The target is a DUF1203 domain-containing protein.

Target sequence: MPSYRVVAVGDRITDVVRKTLLSPGYGHPAHTEVAKGYGPCRQCLRTFSVGQERRILFTYDSFHGRENMPLPGPVFIHEDYCERYPEDGGFPVDMLSHKLTLNAYARGRRLVAQSYVSNGLIEHELERLLAQPDVAYIHVRDTDAGCYDFSIERKSDKQELDESKRSNGGDSHE

Starting binder sequence: MEEIIEEIVEQMLKNEGFSDYDIIENLAKKVLKLLDGYDVDEKEVIKIAARVYAKYFRENGPGY

Every structure and outcome here reflects how a prediction model sees the interface, and none comes from an experiment.

## Mutant 1: Tyr64→Lys

Q: What happens when the binder's last residue becomes a lysine?

A: Tyr64→Lys is expected to leave affinity about the same. The model cannot place either version reliably on the target, so there are no contacts to compare. The starting design remains the reference, meaning the best design so far and the one each new mutant is built from.

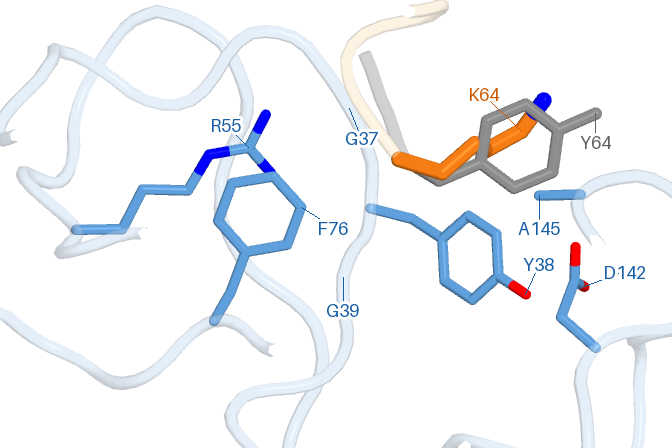
Tyr64→Lys near target Tyr38, Gly39 and Arg55, with the old side chain in gray, the new one in orange and target residues in blue. Dashes in these pictures mark polar contacts in a single prediction; the text counts only contacts that most of the models share.

## Mutant 2: Ile46→Met and Arg51→Ser

Q: How does the binder respond to a pair of substitutions in helix 3?

A: With Ile46→Met and Arg51→Ser, it is less likely to bind, by the model. Its placement is still uncertain, so contacts offer no explanation, and neither substitution can be singled out. Both are dropped.

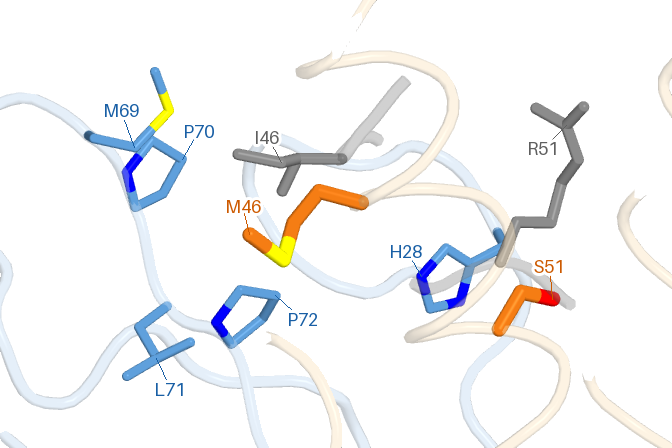
Ile46→Met and Arg51→Ser with target His28 and Met69 through Pro72.

## Mutant 3: Ser19→Met and Lys47→Leu

Q: What if two polar residues, one in a loop and one in helix 3, turn hydrophobic?

A: Ser19→Met with Lys47→Leu is expected to enhance affinity greatly, and the binder now settles into a defined position. Leu47 nestles against target Tyr26, Pro70 and Pro72 and makes a backbone hydrogen bond with target His28. Met19 only grazes target Ala145.

Tyrosine and proline rings offer nonpolar surfaces that plausibly suit leucine better than charged lysine, although the two substitutions are not tested separately. This mutant becomes the reference.

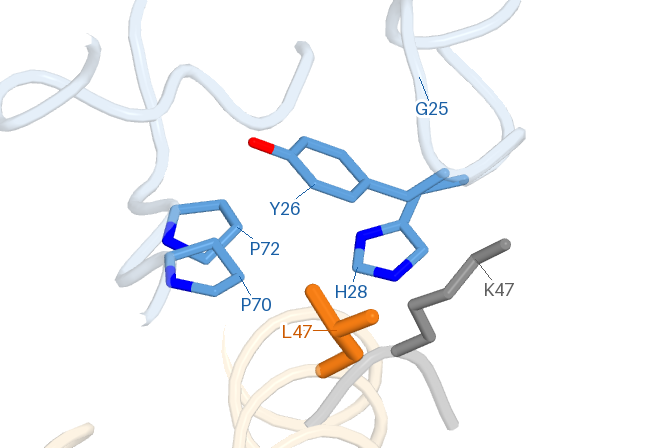
Lys47→Leu with target Tyr26, His28, Pro70 and Pro72.

## Mutant 4: Asp20→Leu and Leu47→Phe

Q: What comes of a leucine in the loop and an aromatic ring at position 47?

A: Together, Asp20→Leu and Leu47→Phe are expected to reduce affinity sharply. Binder position 20 just brushes target Gly146 either way. Phe47 keeps leucine's nonpolar partners and adds target Gly25, but the hydrogen bond to target His28 disappears. The ring may be too bulky here, or the loop may miss its aspartate. The reference stands.

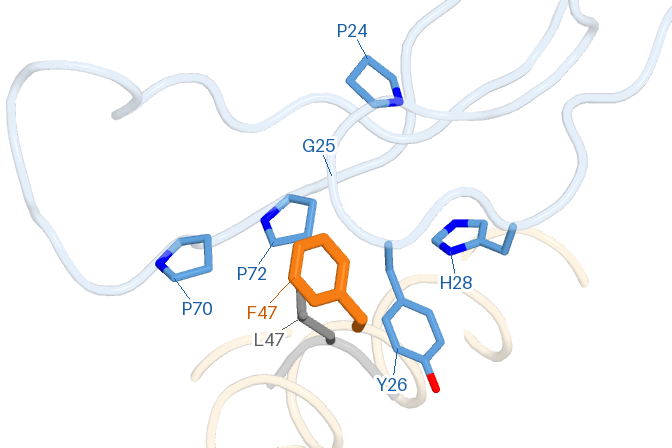
Leu47→Phe with target Gly25, Tyr26, His28, Pro70 and Pro72.

## Mutant 5: Ile46→Lys

Q: What does a positive charge do at position 46 of helix 3?

A: By the model, Ile46→Lys makes the binder far less likely to bind. In the reference, Ile46 rests against target Met69 and Leu71, whereas the mutant has no reliable placement. Those greasy side chains probably cannot compensate a lysine for the water it must shed. Isoleucine stays.

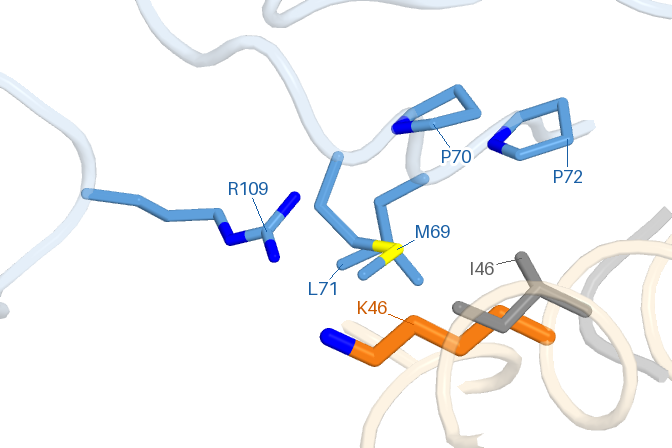
Ile46→Lys with target Met69 through Pro72 and Arg109.

## Mutant 6: Gly61→Leu

Q: How does a side chain at position 61, in the binder's tail, affect things?

A: Gly61→Leu is expected to enhance affinity. Neither residue makes lasting contact with the target, so the effect looks indirect. Elsewhere, binder Met19 now sits firmly against target Ala145. Replacing a flexible glycine may steady the tail, though the contacts do not establish that. This mutant is the new reference.

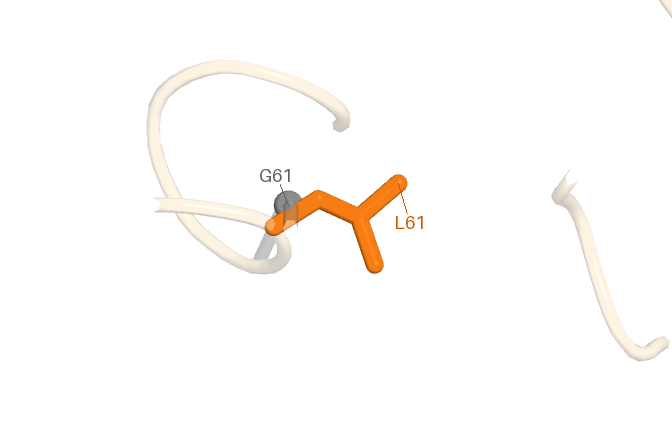
Gly61→Leu, with no target residue close enough to draw.

## Mutant 7: Phe18→Lys

Q: What happens when loop residue Phe18 gives way to a charged side chain?

A: Phe18→Lys is expected to reduce affinity greatly, and the model no longer settles on a bound position. Phe18 has no consistent target partner, so lost contacts cannot explain this. Its ring may support the binder's own fold. Phenylalanine is kept.

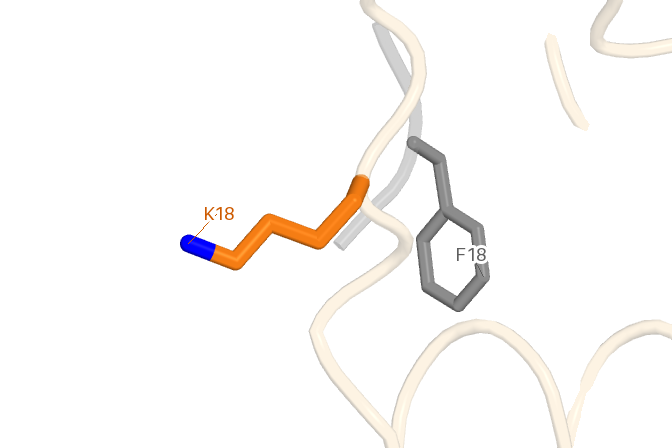
Phe18→Lys overlaid on the reference's pose, with no target residue close enough to draw.

## Mutant 8: Ala54→Leu

Q: What does a larger hydrophobic residue do at position 54 of helix 3?

A: The Ala54→Leu mutant is much less likely to bind, by the model. Ala54 lightly touches target Leu57, Thr59 and Pro74, while leucine presses against target Leu57, Phe58 and Pro74.

Other contacts shift, however. Binder Ile24 and Ile46 both lose target Leu71, Ile46 picks up target Pro72, and binder Leu47 loses target Pro70. The extra bulk seems to push the helix out of its seat, and alanine stays.

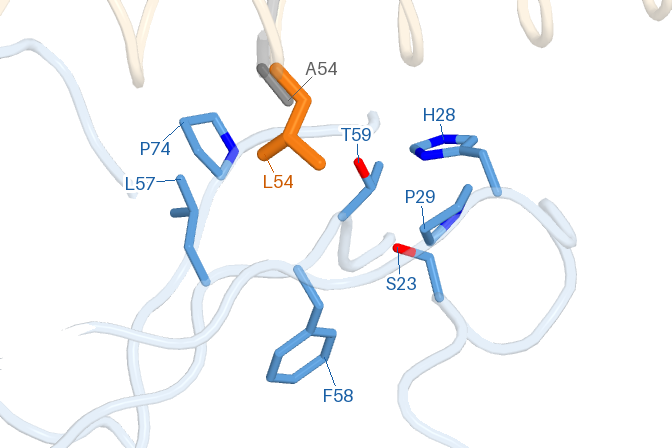
Ala54→Leu with target Leu57, Phe58, Thr59 and Pro74.

## Mutant 9: Tyr21→Glu

Q: How does an acid compare with an aromatic ring at loop position 21?

A: A large drop in affinity is expected from Tyr21→Glu. Tyr21 lies against target Leu111 and Arg141. Glutamate instead hydrogen-bonds to target Gln114 and contacts target Gly146, while binder Met19 loses its hold on target Ala145. A broad ring probably covers the leucine and arginine side chains in a way glutamate cannot. The reference is unchanged.

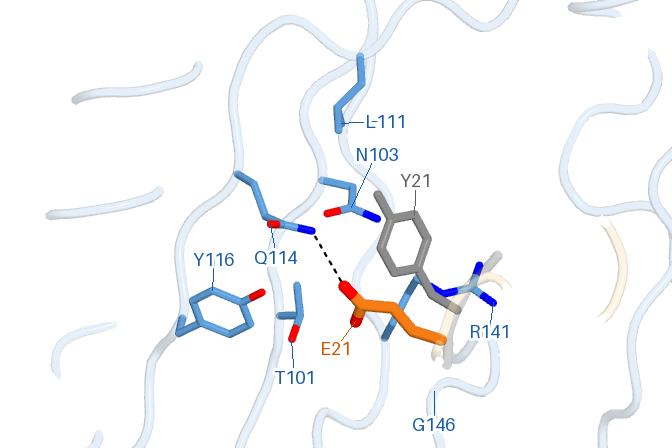
Tyr21→Glu with target Leu111, Gln114, Arg141 and Gly146.

## Mutant 10: Tyr53→Gln

Q: What if Tyr53 in helix 3 becomes a smaller polar residue?

A: Tyr53→Gln leaves the binder far less likely to bind, by the model. The tyrosine sits against target Pro74, and with glutamine the whole placement becomes uncertain. Aromatic rings pair well with proline, and a flexible amide is probably a poor stand-in. Tyrosine is retained.

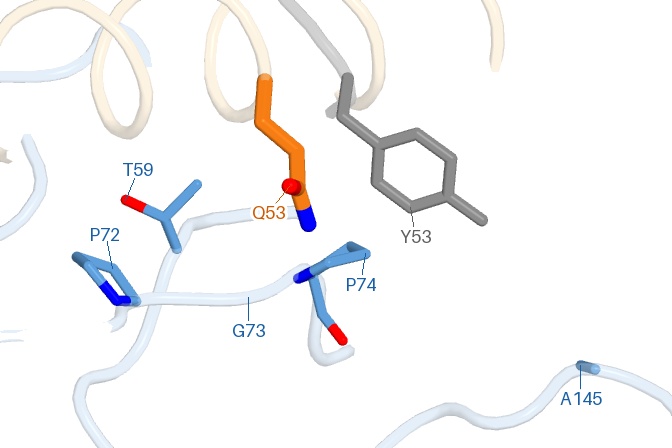
Tyr53→Gln overlaid on the reference's pose, with target Thr59, Gly73 and Pro74.

## Mutant 11: Phe57→Leu

Q: How do phenylalanine and leucine compare at position 57 of helix 3?

A: Phe57→Leu is expected to reduce affinity substantially. The binder's Phe57 spans target Leu57, Pro74, Phe76 and Cys147, of which leucine reaches only Pro74.

The rest of the binder adjusts. Its Tyr64 trades target Asp144 for target Phe76 and a hydrogen bond to target Arg42, its Tyr21 gains target Gln114, and its Glu42 loses target Met69. The patch seems to need the ring's size and shape, so phenylalanine stays.

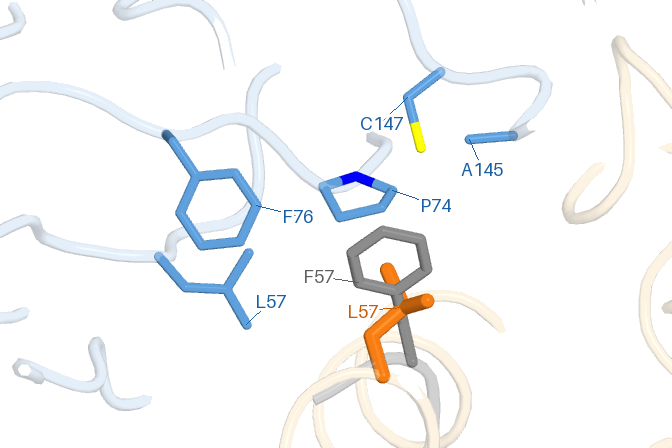
Phe57→Leu with target Leu57, Pro74, Phe76 and Cys147.

## Mutant 12: Glu25→Phe

Q: What happens when Glu25 in helix 2 turns aromatic?

A: The model rates Glu25→Phe as much less likely to bind. Glutamate both leans on target Leu71 and forms a salt bridge with target Arg109. Phenylalanine preserves the leucine contact but cannot pair with the charge, which probably accounts for the decline. The reference holds.

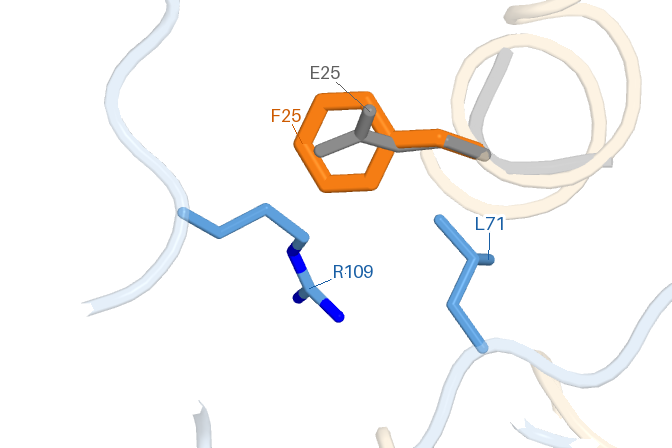
Glu25→Phe with target Leu71 and Arg109.

## Mutant 13: Tyr21→Glu and Ala28→Ile

Q: How does Glu21 fare alongside a bigger residue in helix 2?

A: Tyr21→Glu with Ala28→Ile is expected to reduce affinity markedly. Glu21 contacts target Arg141 but misses target Leu111, and binder Met19 again slips from target Ala145. Ile28 skims target Leu71, where alanine had no regular partner. Since Tyr21→Glu fares badly alone, the isoleucine's own effect is unclear. Neither is kept.

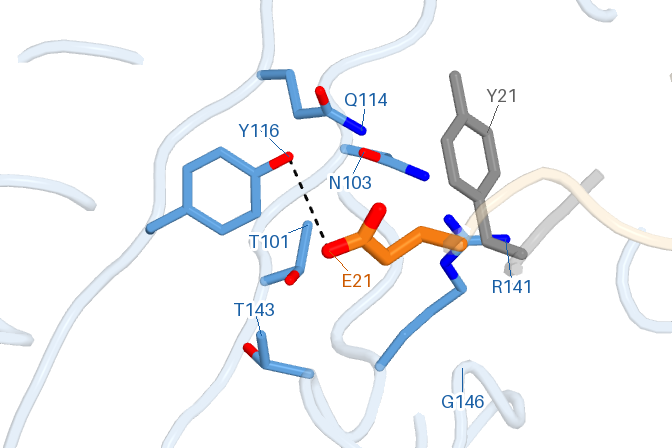
Tyr21→Glu with target Gln114, Arg141 and Gly146.

## Mutant 14: Tyr64→Arg

Q: What does arginine do at the tip of the binder's tail?

A: Tyr64→Arg makes binding far less likely, by the model. Tyr64 lies against target Asp144 and Ala145, with a backbone hydrogen bond to target Arg55 and a backbone-to-backbone bond with target Gly39. Arginine keeps all but the Gly39 bond. Binder Met19 also loses target Ala145, and binder Leu47 loses target Pro70.

Tyrosine may hold the tail in register, so it stays. Lysine made no difference here earlier, but that design had no defined interface to disturb.

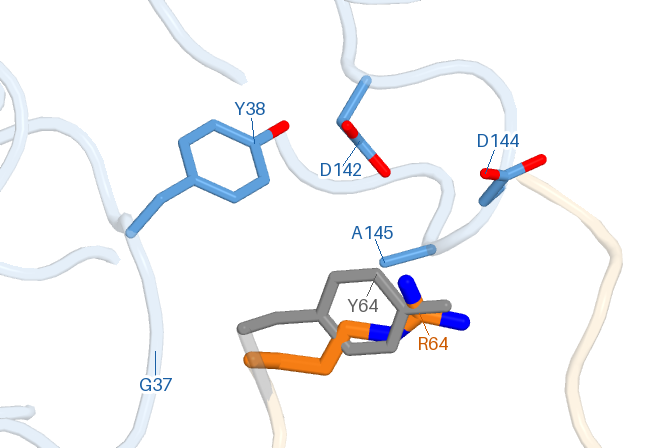
Tyr64→Arg with target Tyr38, Asp144 and Ala145.

## Mutant 15: Phe18→Lys and Tyr21→Glu

Q: What results from putting opposite charges into the same binder loop?

A: Combining Phe18→Lys and Tyr21→Glu is expected to reduce affinity greatly, as each does alone. Lys18, like the phenylalanine, has no lasting target contact. Glu21 leaves target Leu111 and Arg141 and hydrogen-bonds to target Ser62. Binder Met19 loses target Ala145, and binder Leu47 loses both target Pro70 and its bond to target His28, suggesting a disturbance well beyond the loop. Both are discarded.

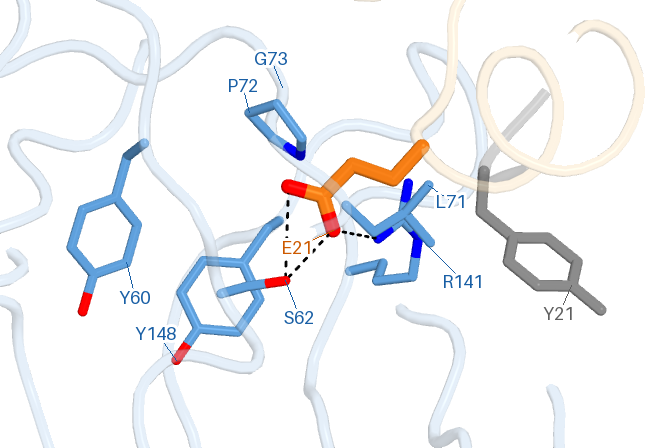
Tyr21→Glu with target Tyr60, Ser62 and Arg141.

## Mutant 16: Lys43→Leu

Q: What if Lys43, early in helix 3, becomes a leucine?

A: With Lys43→Leu, the binder is much less likely to bind, by the model. Lys43 lies along target Met69 and Pro70, while the mutant cannot be placed with confidence. Those nonpolar partners do not explain the result. Perhaps lysine's long chain supplies the contact while its charged tip stays in water. Lysine remains.

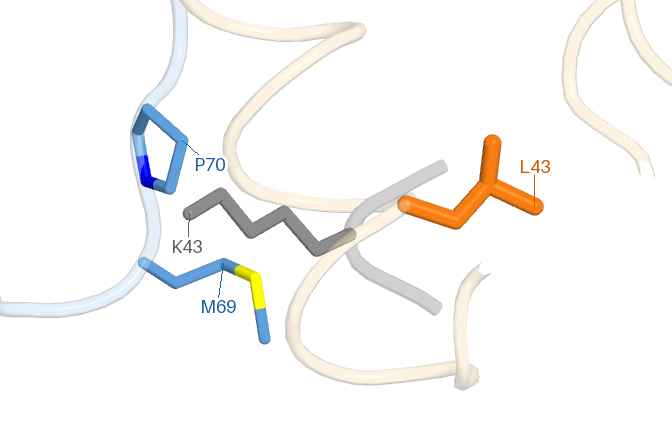
Lys43→Leu overlaid on the reference's pose, with target Met69 and Pro70.

## Mutant 17: Ala54→Asp

Q: How does a short acidic side chain fare at position 54?

A: Ala54→Asp is expected to reduce affinity steeply. Aspartate keeps alanine's light contacts with target Leu57, Thr59 and Pro74 and also grazes target Pro29 and His31, while binder Tyr21 gains target Gln114. The new charge finds no salt bridge in these largely nonpolar surroundings. Taken with the leucine result, this suggests a spot for something small and uncharged, and alanine stays.

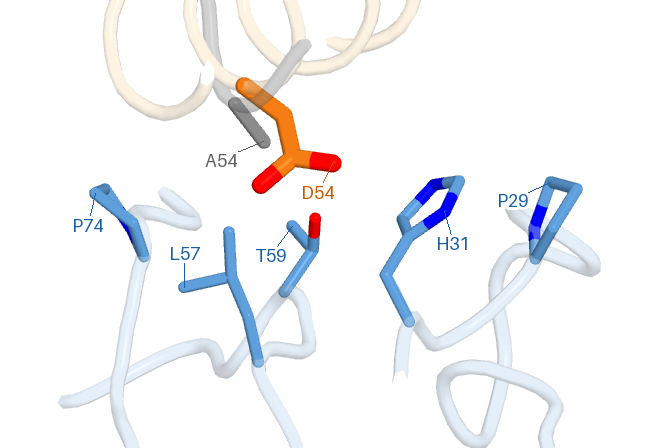
Ala54→Asp with target Pro29, His31, Leu57, Thr59 and Pro74.

## Mutant 18: Tyr64→Phe

Q: What happens when Tyr64 loses only its hydroxyl group?

A: Tyr64→Phe is expected to reduce affinity, though less severely than arginine. Phenylalanine retains target Asp144, Ala145 and the bond to target Arg55, and adds target Tyr38. Like arginine, it loses the backbone bond with target Gly39. The hydroxyl is not part of that bond, so it may help indirectly by positioning the residue. Tyrosine is kept.

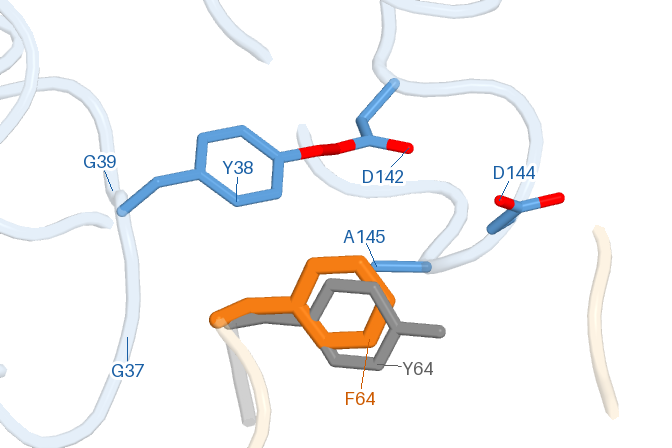
Tyr64→Phe with target Tyr38, Gly39, Asp144 and Ala145.

## What the target wants

The best design overall is mutant 6, which carries Ser19→Met, Lys47→Leu and Gly61→Leu. By the model, it is far more likely to bind than the starting design, and its interface is predicted with confidence.

Final binder sequence: MEEIIEEIVEQMLKNEGFMDYDIIENLAKKVLKLLDGYDVDEKEVILIAARVYAKYFRENLPGY

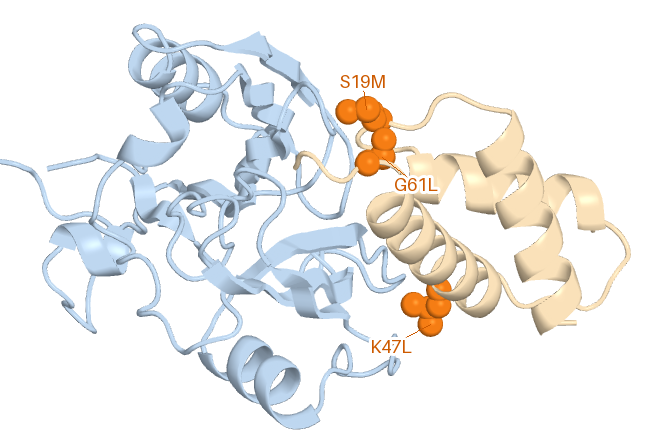
The final complex, with the target in pale blue, the binder in pale orange and side chains that differ from the start as orange spheres.

The predictions favor a mostly hydrophobic face on binder helix 3. Ile46 covers target Met69 and Leu71, Leu47 meets target Tyr26, Pro70 and Pro72, and the rings of Tyr53 and Phe57 flank target Pro74, with Phe57 reaching the surrounding nonpolar patch. Binder position 54 does best small and neutral, and position 43 prefers lysine to leucine.

Around that core, the model favors the binder's aromatic Tyr21 against target Leu111 and Arg141, its acidic Glu25 paired with target Arg109, and its Tyr64 beside target Gly39, Arg55, Asp144 and Ala145. Binder Met19 adds contact with target Ala145, and Phe18 and Leu61 appear to help without steadily touching the target.

The predictions argue against charges at binder positions 18, 21, 46 and 54, extra bulk at 54, removing the acid at 25, and giving up the rings at 53, 57 or 64. Added hydrophobicity is no general recipe here, and a new local contact can come at the cost of the fit elsewhere.